# Fitting a minibinder to a methionine-rich face of CheX

The binder covers a largely nonpolar surface of the chemotaxis protein CheX from Bacillaceae, where helices and adjoining loops present methionines and phenylalanines beside a glutamate. The binder has 75 residues and meets this surface mainly with its first two helices. All structures and changes in binding described here come from computation, not from measurement.

Target sequence: MSISIEERNRTVRDLLNGTFTSFKNVVPIKHEIKKPQLLGKSLHLQYGVLIGITGDIKGNLILSSNPGVFSSISEVMFGMSLDGDMLASFSGELGNMIAGCLSTIIVENGIKTDITSPTIMEGNTTLSGYEKAIQLTIVMDGTGEMDIFLLLD

Starting binder: MSENKADLLIKLLKLRYLIPKLPRKNIFSFFKIAYKIAKKYGLSDDEIKELFKEIFKDFPEYSKEYKKVMRELFR

The predicted pose of the binder on its target:
């Protein structure tokens, strides 16, 4: 008996599907999802929220876009466009809600995880050192695009 | 915009229209965000308590969520 490629692929599929479902449950904006892509050794972002994942899966969930997209999401959810430190606070809690919802969803697949407190990343940032990264691009009606990166160990 | 607490209160009152659209498990997180925003704009805990009471008053079925909000966010 061994950890099969099928088991690993199922776990990744469950994470992807769980991430899509979590985003839909948390963010009240109609959207389309582009085909997932594997990333190379590094990724680049302008503004992002990083949340660690521990337990049965180790890695990170990152929400990334220009800050205007996060600001537009805040406009939809609270009726006001946020900036500066308030935008950072909103974005961190958005990440908490999405990662927390994901963690709950994947328990139904037998995957037990915990999440860390969010870290806000501002400015042109390059991340590297991960084993595998999957990019999910979500195109939101009237708002813009957000990338969700799943960085897996 | 930080100079107009009344405008902020009106905007945050609109959360009453989101409550029935949200999964119940996300309600606490939404009010945590609202609390953080209100504090940064200079509202006192008492002002925020009254705001949240007003938002929840038409939603008695959300009593569990309301109690968690009041217990966890106000010490």

At the outset, binder L8, L15 and L18 in helix 1 rest on target M80, F78 and M77, respectively. Helix 2 lays F30, I33 and I37 across the nonpolar surface, and its K32 forms a salt bridge with target E93. Each mutant is made from the incumbent, the best design so far, and compared with it.

## 1. I33V

Binder I33, in helix 2, packs against target F78, F90 and E93. Shortening it to valine leaves predicted binding about the same, and the starting design remains the incumbent. V33 reaches the same residues, although binder L8 loses touch with target M80. The extra carbon of isoleucine seems dispensable.

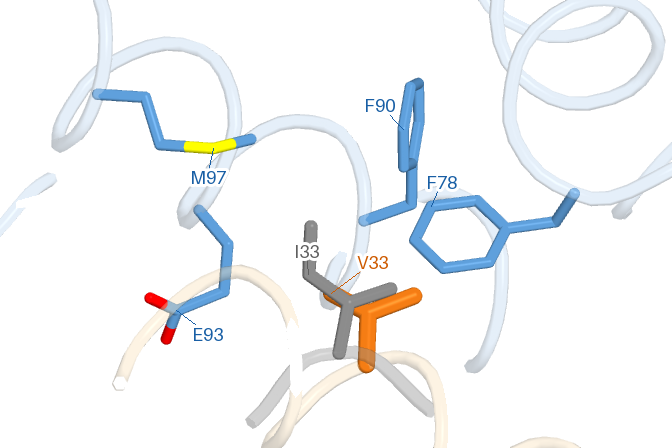
I33V beside target F78, F90, E93 and M97, with the old side chain in gray, the new one in orange and target residues in blue. Dashes in these pictures mark polar contacts in a single prediction; the description keeps to bonds found in a majority of the models.

## 2. M1L

The binder's first residue, M1, makes no lasting contact with CheX. Predicted binding is essentially unchanged with leucine, which is not kept. L1 is equally detached, so the exchange probably goes unfelt at the interface.

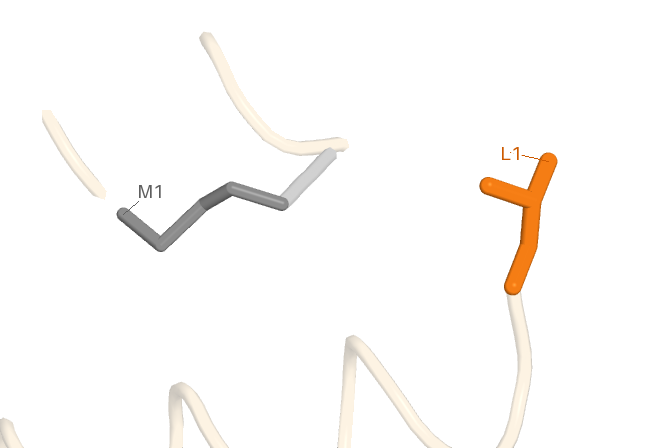
M1L, with the old binder laid onto the new pose and no target residue near enough to draw.

## 3. Y62R

Binder Y62 lies in a loop and has no steady partner on the target. Arginine makes no appreciable difference to predicted binding, and tyrosine stays. R62 finds no partner either, which likely explains why even a new charge matters so little.

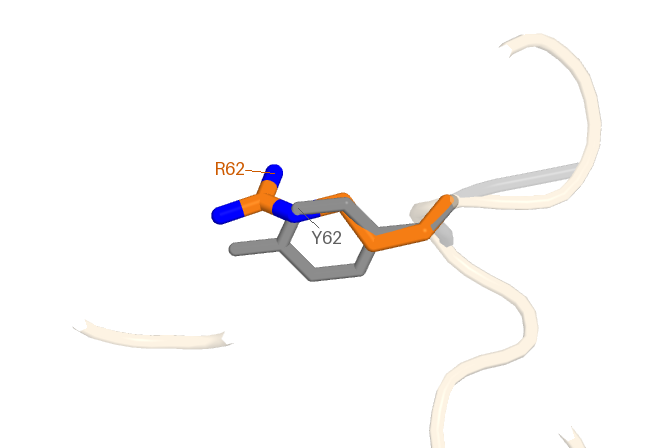
Y62R, with the old binder superimposed on the new pose and no target residue within range.

## 4. F30Y

In binder helix 2, F30 lies against target M77, F78 and M97. With a hydroxyl added to the ring, predicted binding holds level and the incumbent stands. Y30 keeps M77 and F78 but lets go of M97. The site apparently accommodates the polar group without rewarding it.

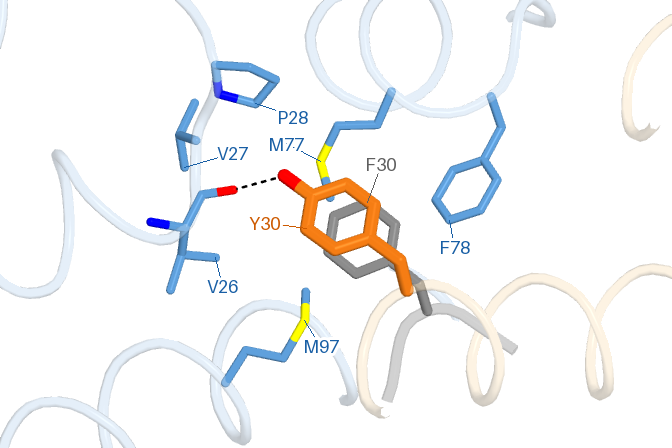
F30Y among target V26, V27, P28, M77, F78 and M97.

## 5. N26A

Binder N26, early in helix 2, only grazes target V26 and M97. Alanine is predicted to boost binding greatly, and this mutant becomes the incumbent.

A26 packs on target M97, and the effects spread: binder P23 now meets target V26 and C101, and binder L18 reaches target P28. Binder F30 gives up target M97, and binder Y41 gives up target M80. A plausible reading is that replacing a polar amide with a small, helix-friendly methyl group lets this end of the binder settle against a nonpolar patch.

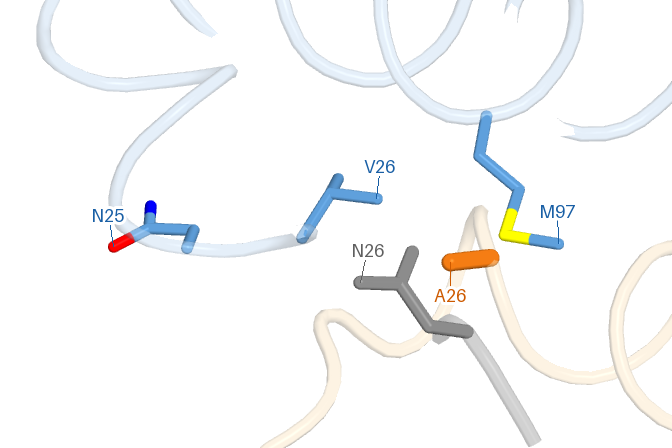
N26A next to target N25, V26 and M97.

## 6. S29A

Binder S29, in helix 2, hydrogen-bonds to target E93 and packs against both E93 and M97. Predicted binding is weaker with alanine, so serine is retained. A29 preserves the packing but has no hydroxyl to offer the glutamate, making the missing hydrogen bond the likely cost.

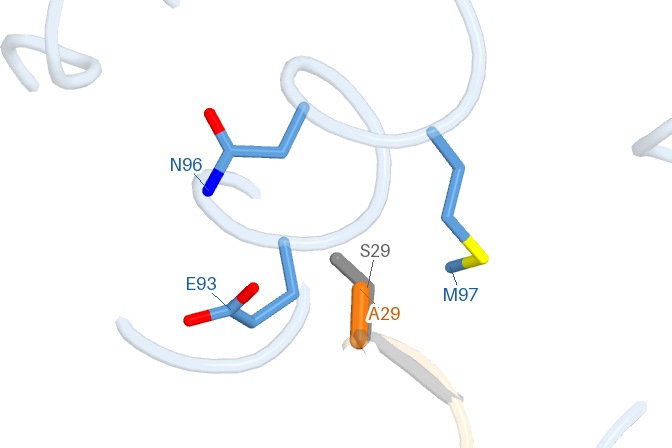
S29A with target E93, N96 and M97.

## 7. K11H + I37F

In binder helix 1, K11 hydrogen-bonds to the backbone of target G79 and leans on M80. Binder I37, in helix 2, touches target F78, M80 and L82. Together, the mutations are predicted to diminish binding sharply, and neither is kept.

H11 packs on target F78 and G79 without the hydrogen bond, while F37 adds M86 to the existing partners. Binder Y41 regains target M80, but binder F30 and I33 lose target M77 and S89, respectively. The lost bond or crowding by the new ring could be responsible; the pair cannot tell us which.

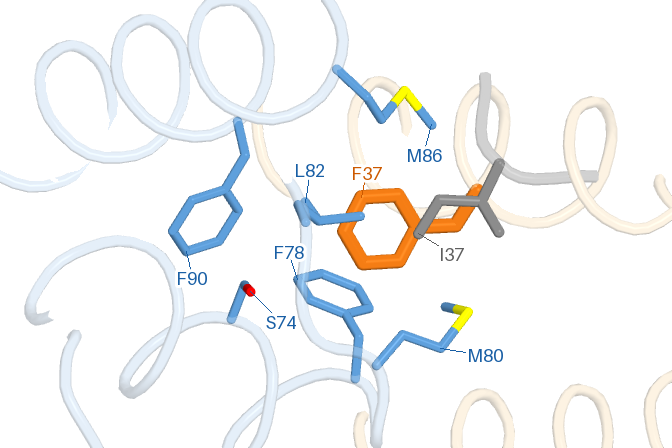
The I37F mutation amid target F78, M80, L82, M86 and F90.

## 8. F30L + I33V

On binder helix 2, F30 now contacts target M77 and F78, while I33 contacts F78, S89, F90 and E93. With both side chains made smaller, predicted binding is stronger, and the double mutant takes over as incumbent.

L30 keeps F78 and exchanges M77 for M97, and V33 releases only S89. Binder L22 also comes to rest on target V26. Less bulk may let the helix sit more snugly. I33V alone made little difference earlier, but that was before N26A, so the gain belongs to the pair.

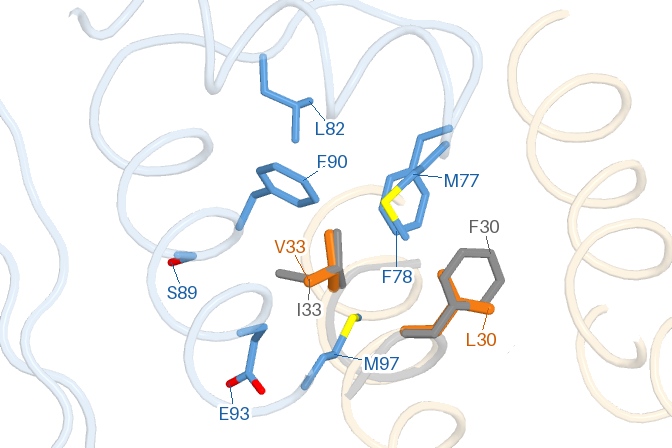
F30L + I33V against target M77, F78, F90, E93 and M97.

## 9. L15F

Binder L15 packs on target F78 from helix 1. Phenylalanine here makes predicted binding much weaker and is discarded. F15 touches the same residue, so the contacts do not explain the drop. The broad, rigid ring may simply fit poorly in a space that suits an aliphatic chain.

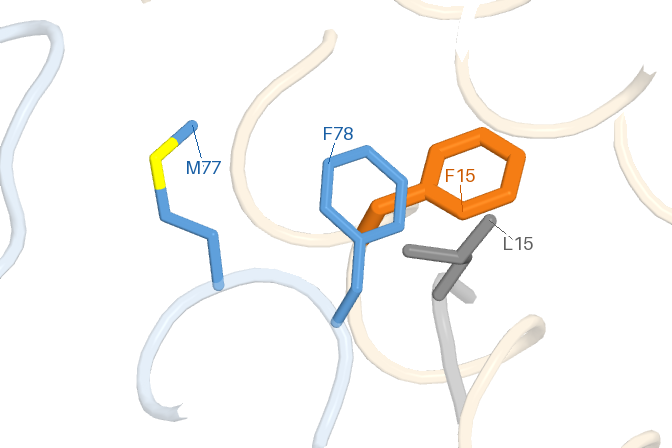
L15F near target M77 and F78.

## 10. L9I

Although binder L9 belongs to helix 1, it has no persistent contact with CheX. Its isomer isoleucine is predicted to bind about equally well and is not adopted. I9 also stays clear of the target. A hydrogen bond appears between binder K25 and target T104, with no evident benefit.

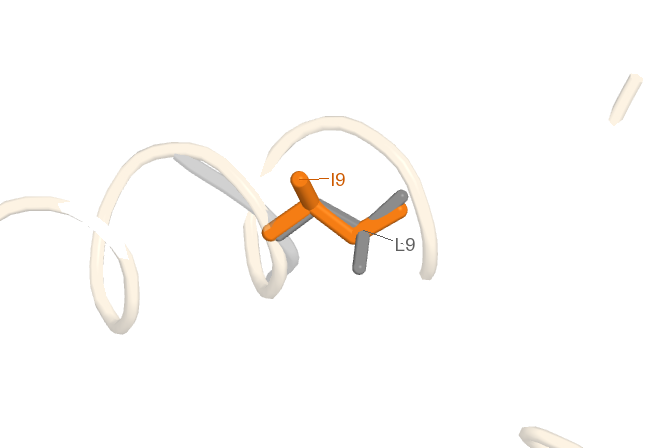
L9I, with no target residue close enough to show.

## 11. L22V + A34D

Binder L22, in the loop between the first two helices, rests on target V26, and binder A34 in helix 2 just brushes target F78. This pair is predicted to diminish binding, leaving the incumbent in place.

V22 only skims target N25 and V26, and D34 remains at the fringe of F78. Binder P23 loses target V26, and binder L8 loses target M80. Shortening the loop residue may loosen its hold, and a carboxylate is a poor neighbor for a nonpolar ring, but their shares cannot be separated.

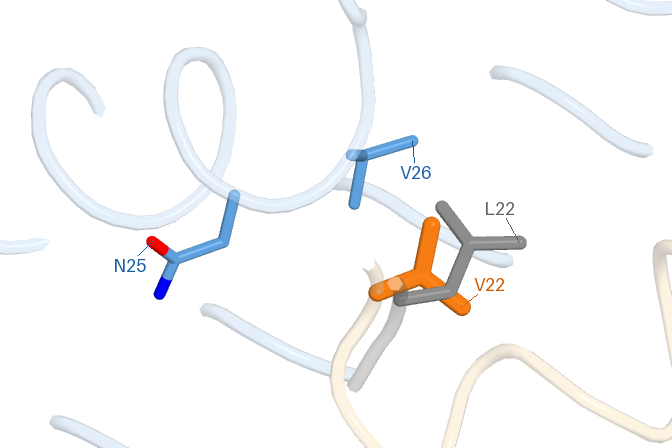
The L22V mutation beside target N25 and V26.

## 12. A26L

The methyl group of binder A26 sits against target M97. When it grows to leucine, predicted binding is far weaker, so alanine stays. L26 still touches M97, but binder P23 parts from target V26 and binder S29 no longer packs on target E93. Leucine is nonpolar too, which suggests a problem of size: it may prop the surfaces apart.

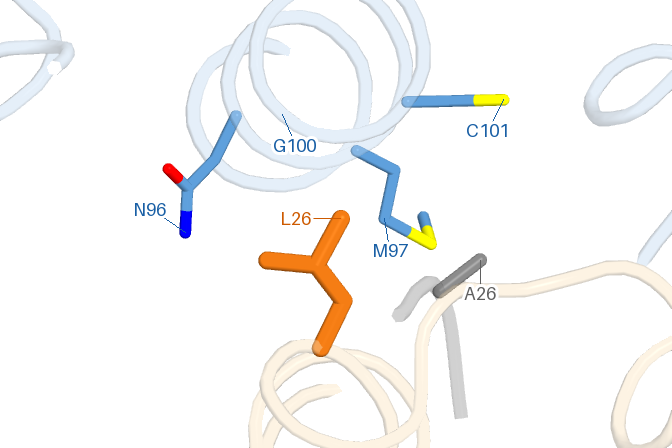
A26L facing target N96, M97, G100 and C101.

## 13. A34W

Binder A34 has only a glancing contact with target F78. Tryptophan is predicted to diminish binding severely and is not carried forward. W34 does pack on F78, but binder L8, L30 and I37 lose target M80, M97 and M86, respectively. The large ring probably makes its contact by displacing its neighbors.

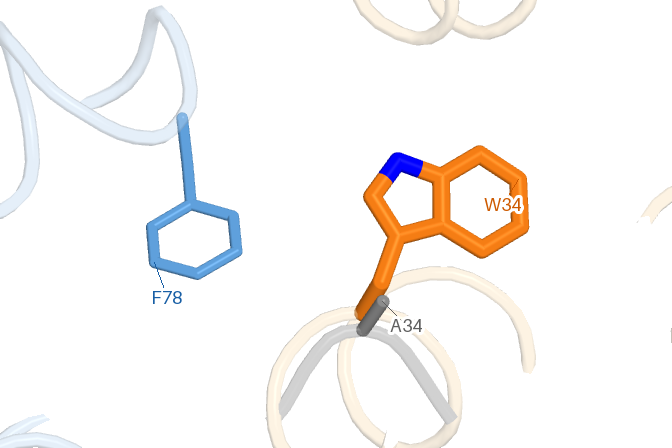
A34W and target F78.

## 14. A34L

The same binder alanine, at the edge of target F78, now becomes leucine. Predicted binding is again much weaker, and the incumbent is unchanged.

L34 packs on F78, as does binder L18. Binder Y17 gains a hydrogen bond to the backbone of target M77, and binder K36 meets target S89. Meanwhile, binder L8, K11 and L30 lose their packing on target M80, G79 and M97, respectively. The reshuffling suggests that even moderate bulk here shifts the helices, and that new contacts need not mean a better fit.

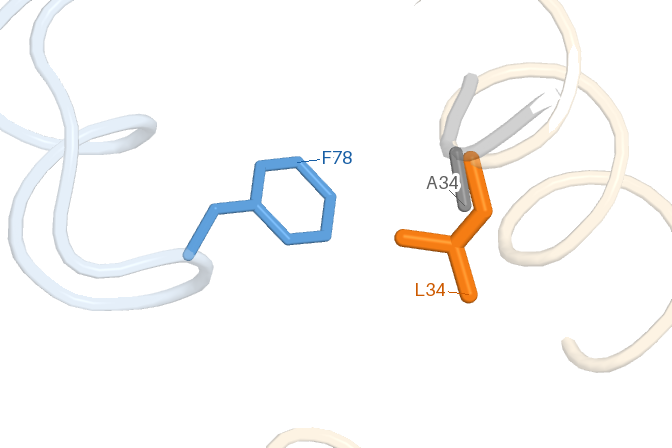
A34L alongside target F78.

## 15. A26R + I37L

Binder A26 touches target M97, while binder I37 spans target F78, M80, L82 and M86. Predicted binding is much weaker for the double mutant, which is set aside.

R26 extends to target G100, and L37 loses F78. Binder P23 comes away from target V26 and C101, and binder L8 from target M80. The disturbed loop recalls A26L and is consistent with crowding at binder position 26, though I37L may also contribute.

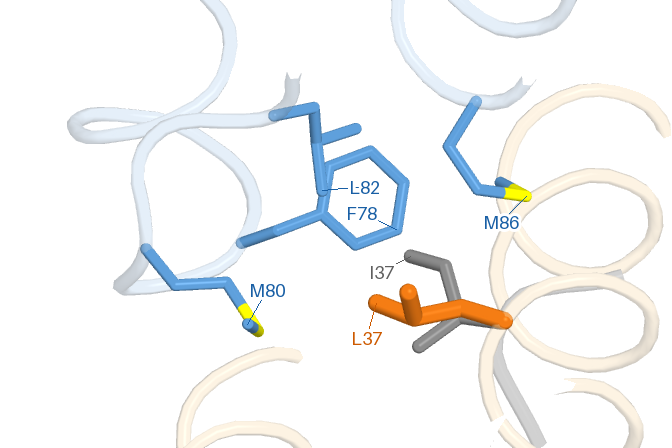
The I37L mutation among target F78, M80, L82 and M86.

## 16. K57E

Binder K57, in helix 3, does not steadily engage the target. Reversing its charge has no clear effect on predicted binding, and lysine remains. E57 is likewise out of contact, presumably too remote for its charge to matter.

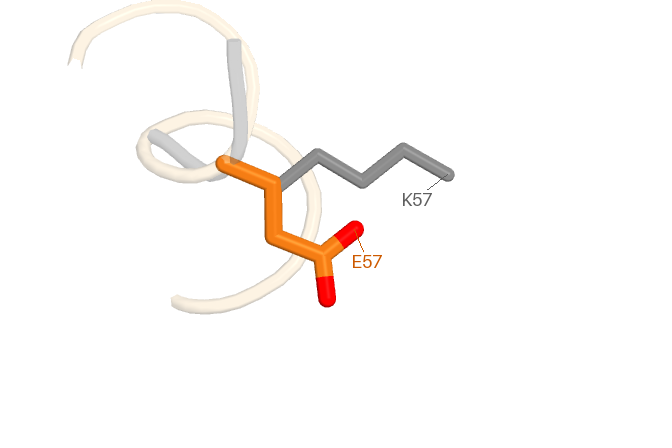
K57E, with no target residue near enough to appear.

## 17. K25V

At the start of binder helix 2, K25 makes only faint contact with target G100 and T104. Valine is predicted to boost binding, giving a new incumbent. V25 packs on target C101 and T104. A compact, branched side chain likely matches the cysteine and the threonine methyl better than a long, flexible, charged one.

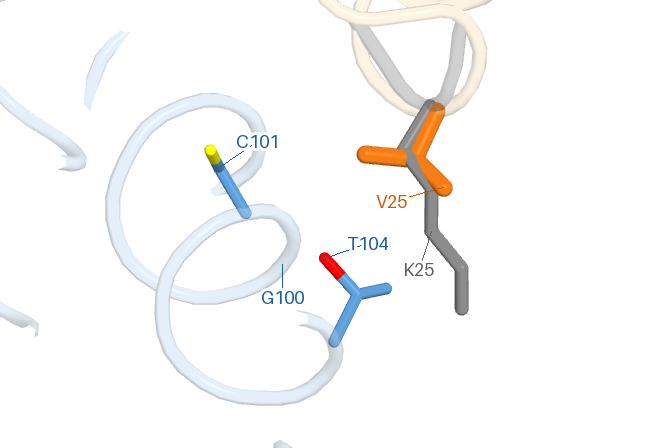
K25V beside target G100, C101 and T104.

## 18. I37K

Binder I37 nestles among target F78, M80, L82 and M86. Lysine in its place is predicted to diminish binding greatly, so isoleucine is kept. K37 retains the methionines and the leucine but misses F78, and binder L30 loses target M97. The likely penalty comes from giving up isoleucine's close fit and bringing a charge into a nonpolar cluster.

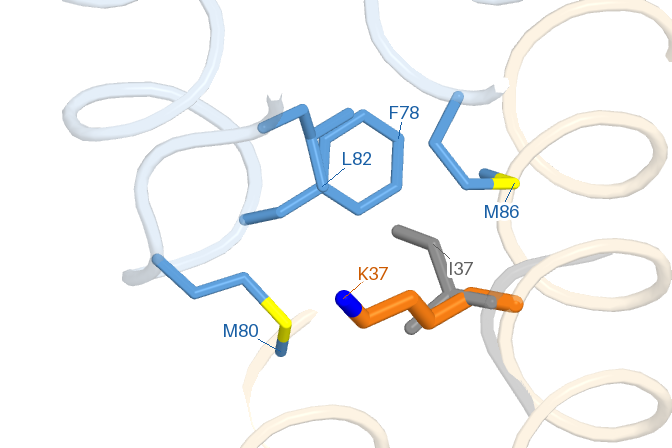
I37K with target F78, M80, L82 and M86.

## 19. L15I

Binder L15 again supplies helix 1's contact with target F78. Predicted binding stays about level with isoleucine, and the incumbent holds. I15 still packs on F78, although binder V25 loses target T104 and binder L30 loses target M97. Taken with L15F, this suggests that the site tolerates different branching more readily than an aromatic ring.

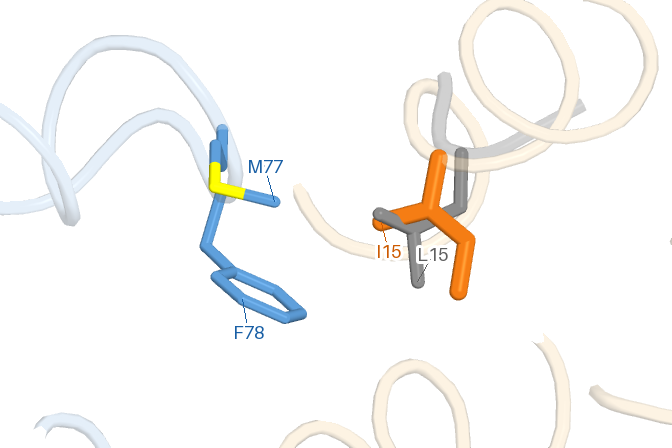
L15I near target M77 and F78.

## What CheX asks of a binder

The best design is mutant 17, which carries K25V + N26A + F30L + I33V. Its predicted binding is much stronger than that of the starting design, and its interface is modelled with confidence.

Final binder: MSENKADLLIKLLKLRYLIPKLPRVAIFSLFKVAYKIAKKYGLSDDEIKELFKEIFKDFPEYSKEYKKVMRELFR

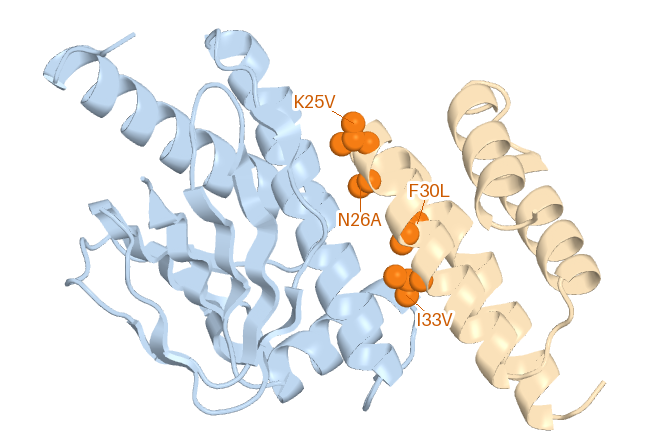
The final complex, with the target in pale blue, the binder in pale orange and the side chains that differ from the start as orange spheres.

The predictions favor compact nonpolar side chains along binder helix 2: valine at 25 against target C101 and T104, alanine at 26 against M97, and leucine at 30 paired with valine at 33 around F78. They also favor keeping isoleucine at binder position 37, in the cluster of target F78, M80, L82 and M86, and leucine or isoleucine at binder position 15. Binder L18, L22 and P23 extend the modelled interface toward target V26 and P28.

Among polar contacts, the predictions support a serine at binder position 29 to hydrogen-bond with target E93. The best design also retains binder K32's salt bridge to E93 and binder K11's bond to the backbone of target G79, though neither is tested alone.

The changes to avoid, by these predictions, are added bulk at binder positions 26 and 34, phenylalanine at 15 and lysine at 37. Mutations away from the interface make little difference. The favored binder lies close against this face of CheX, with small side chains where the surfaces approach most tightly.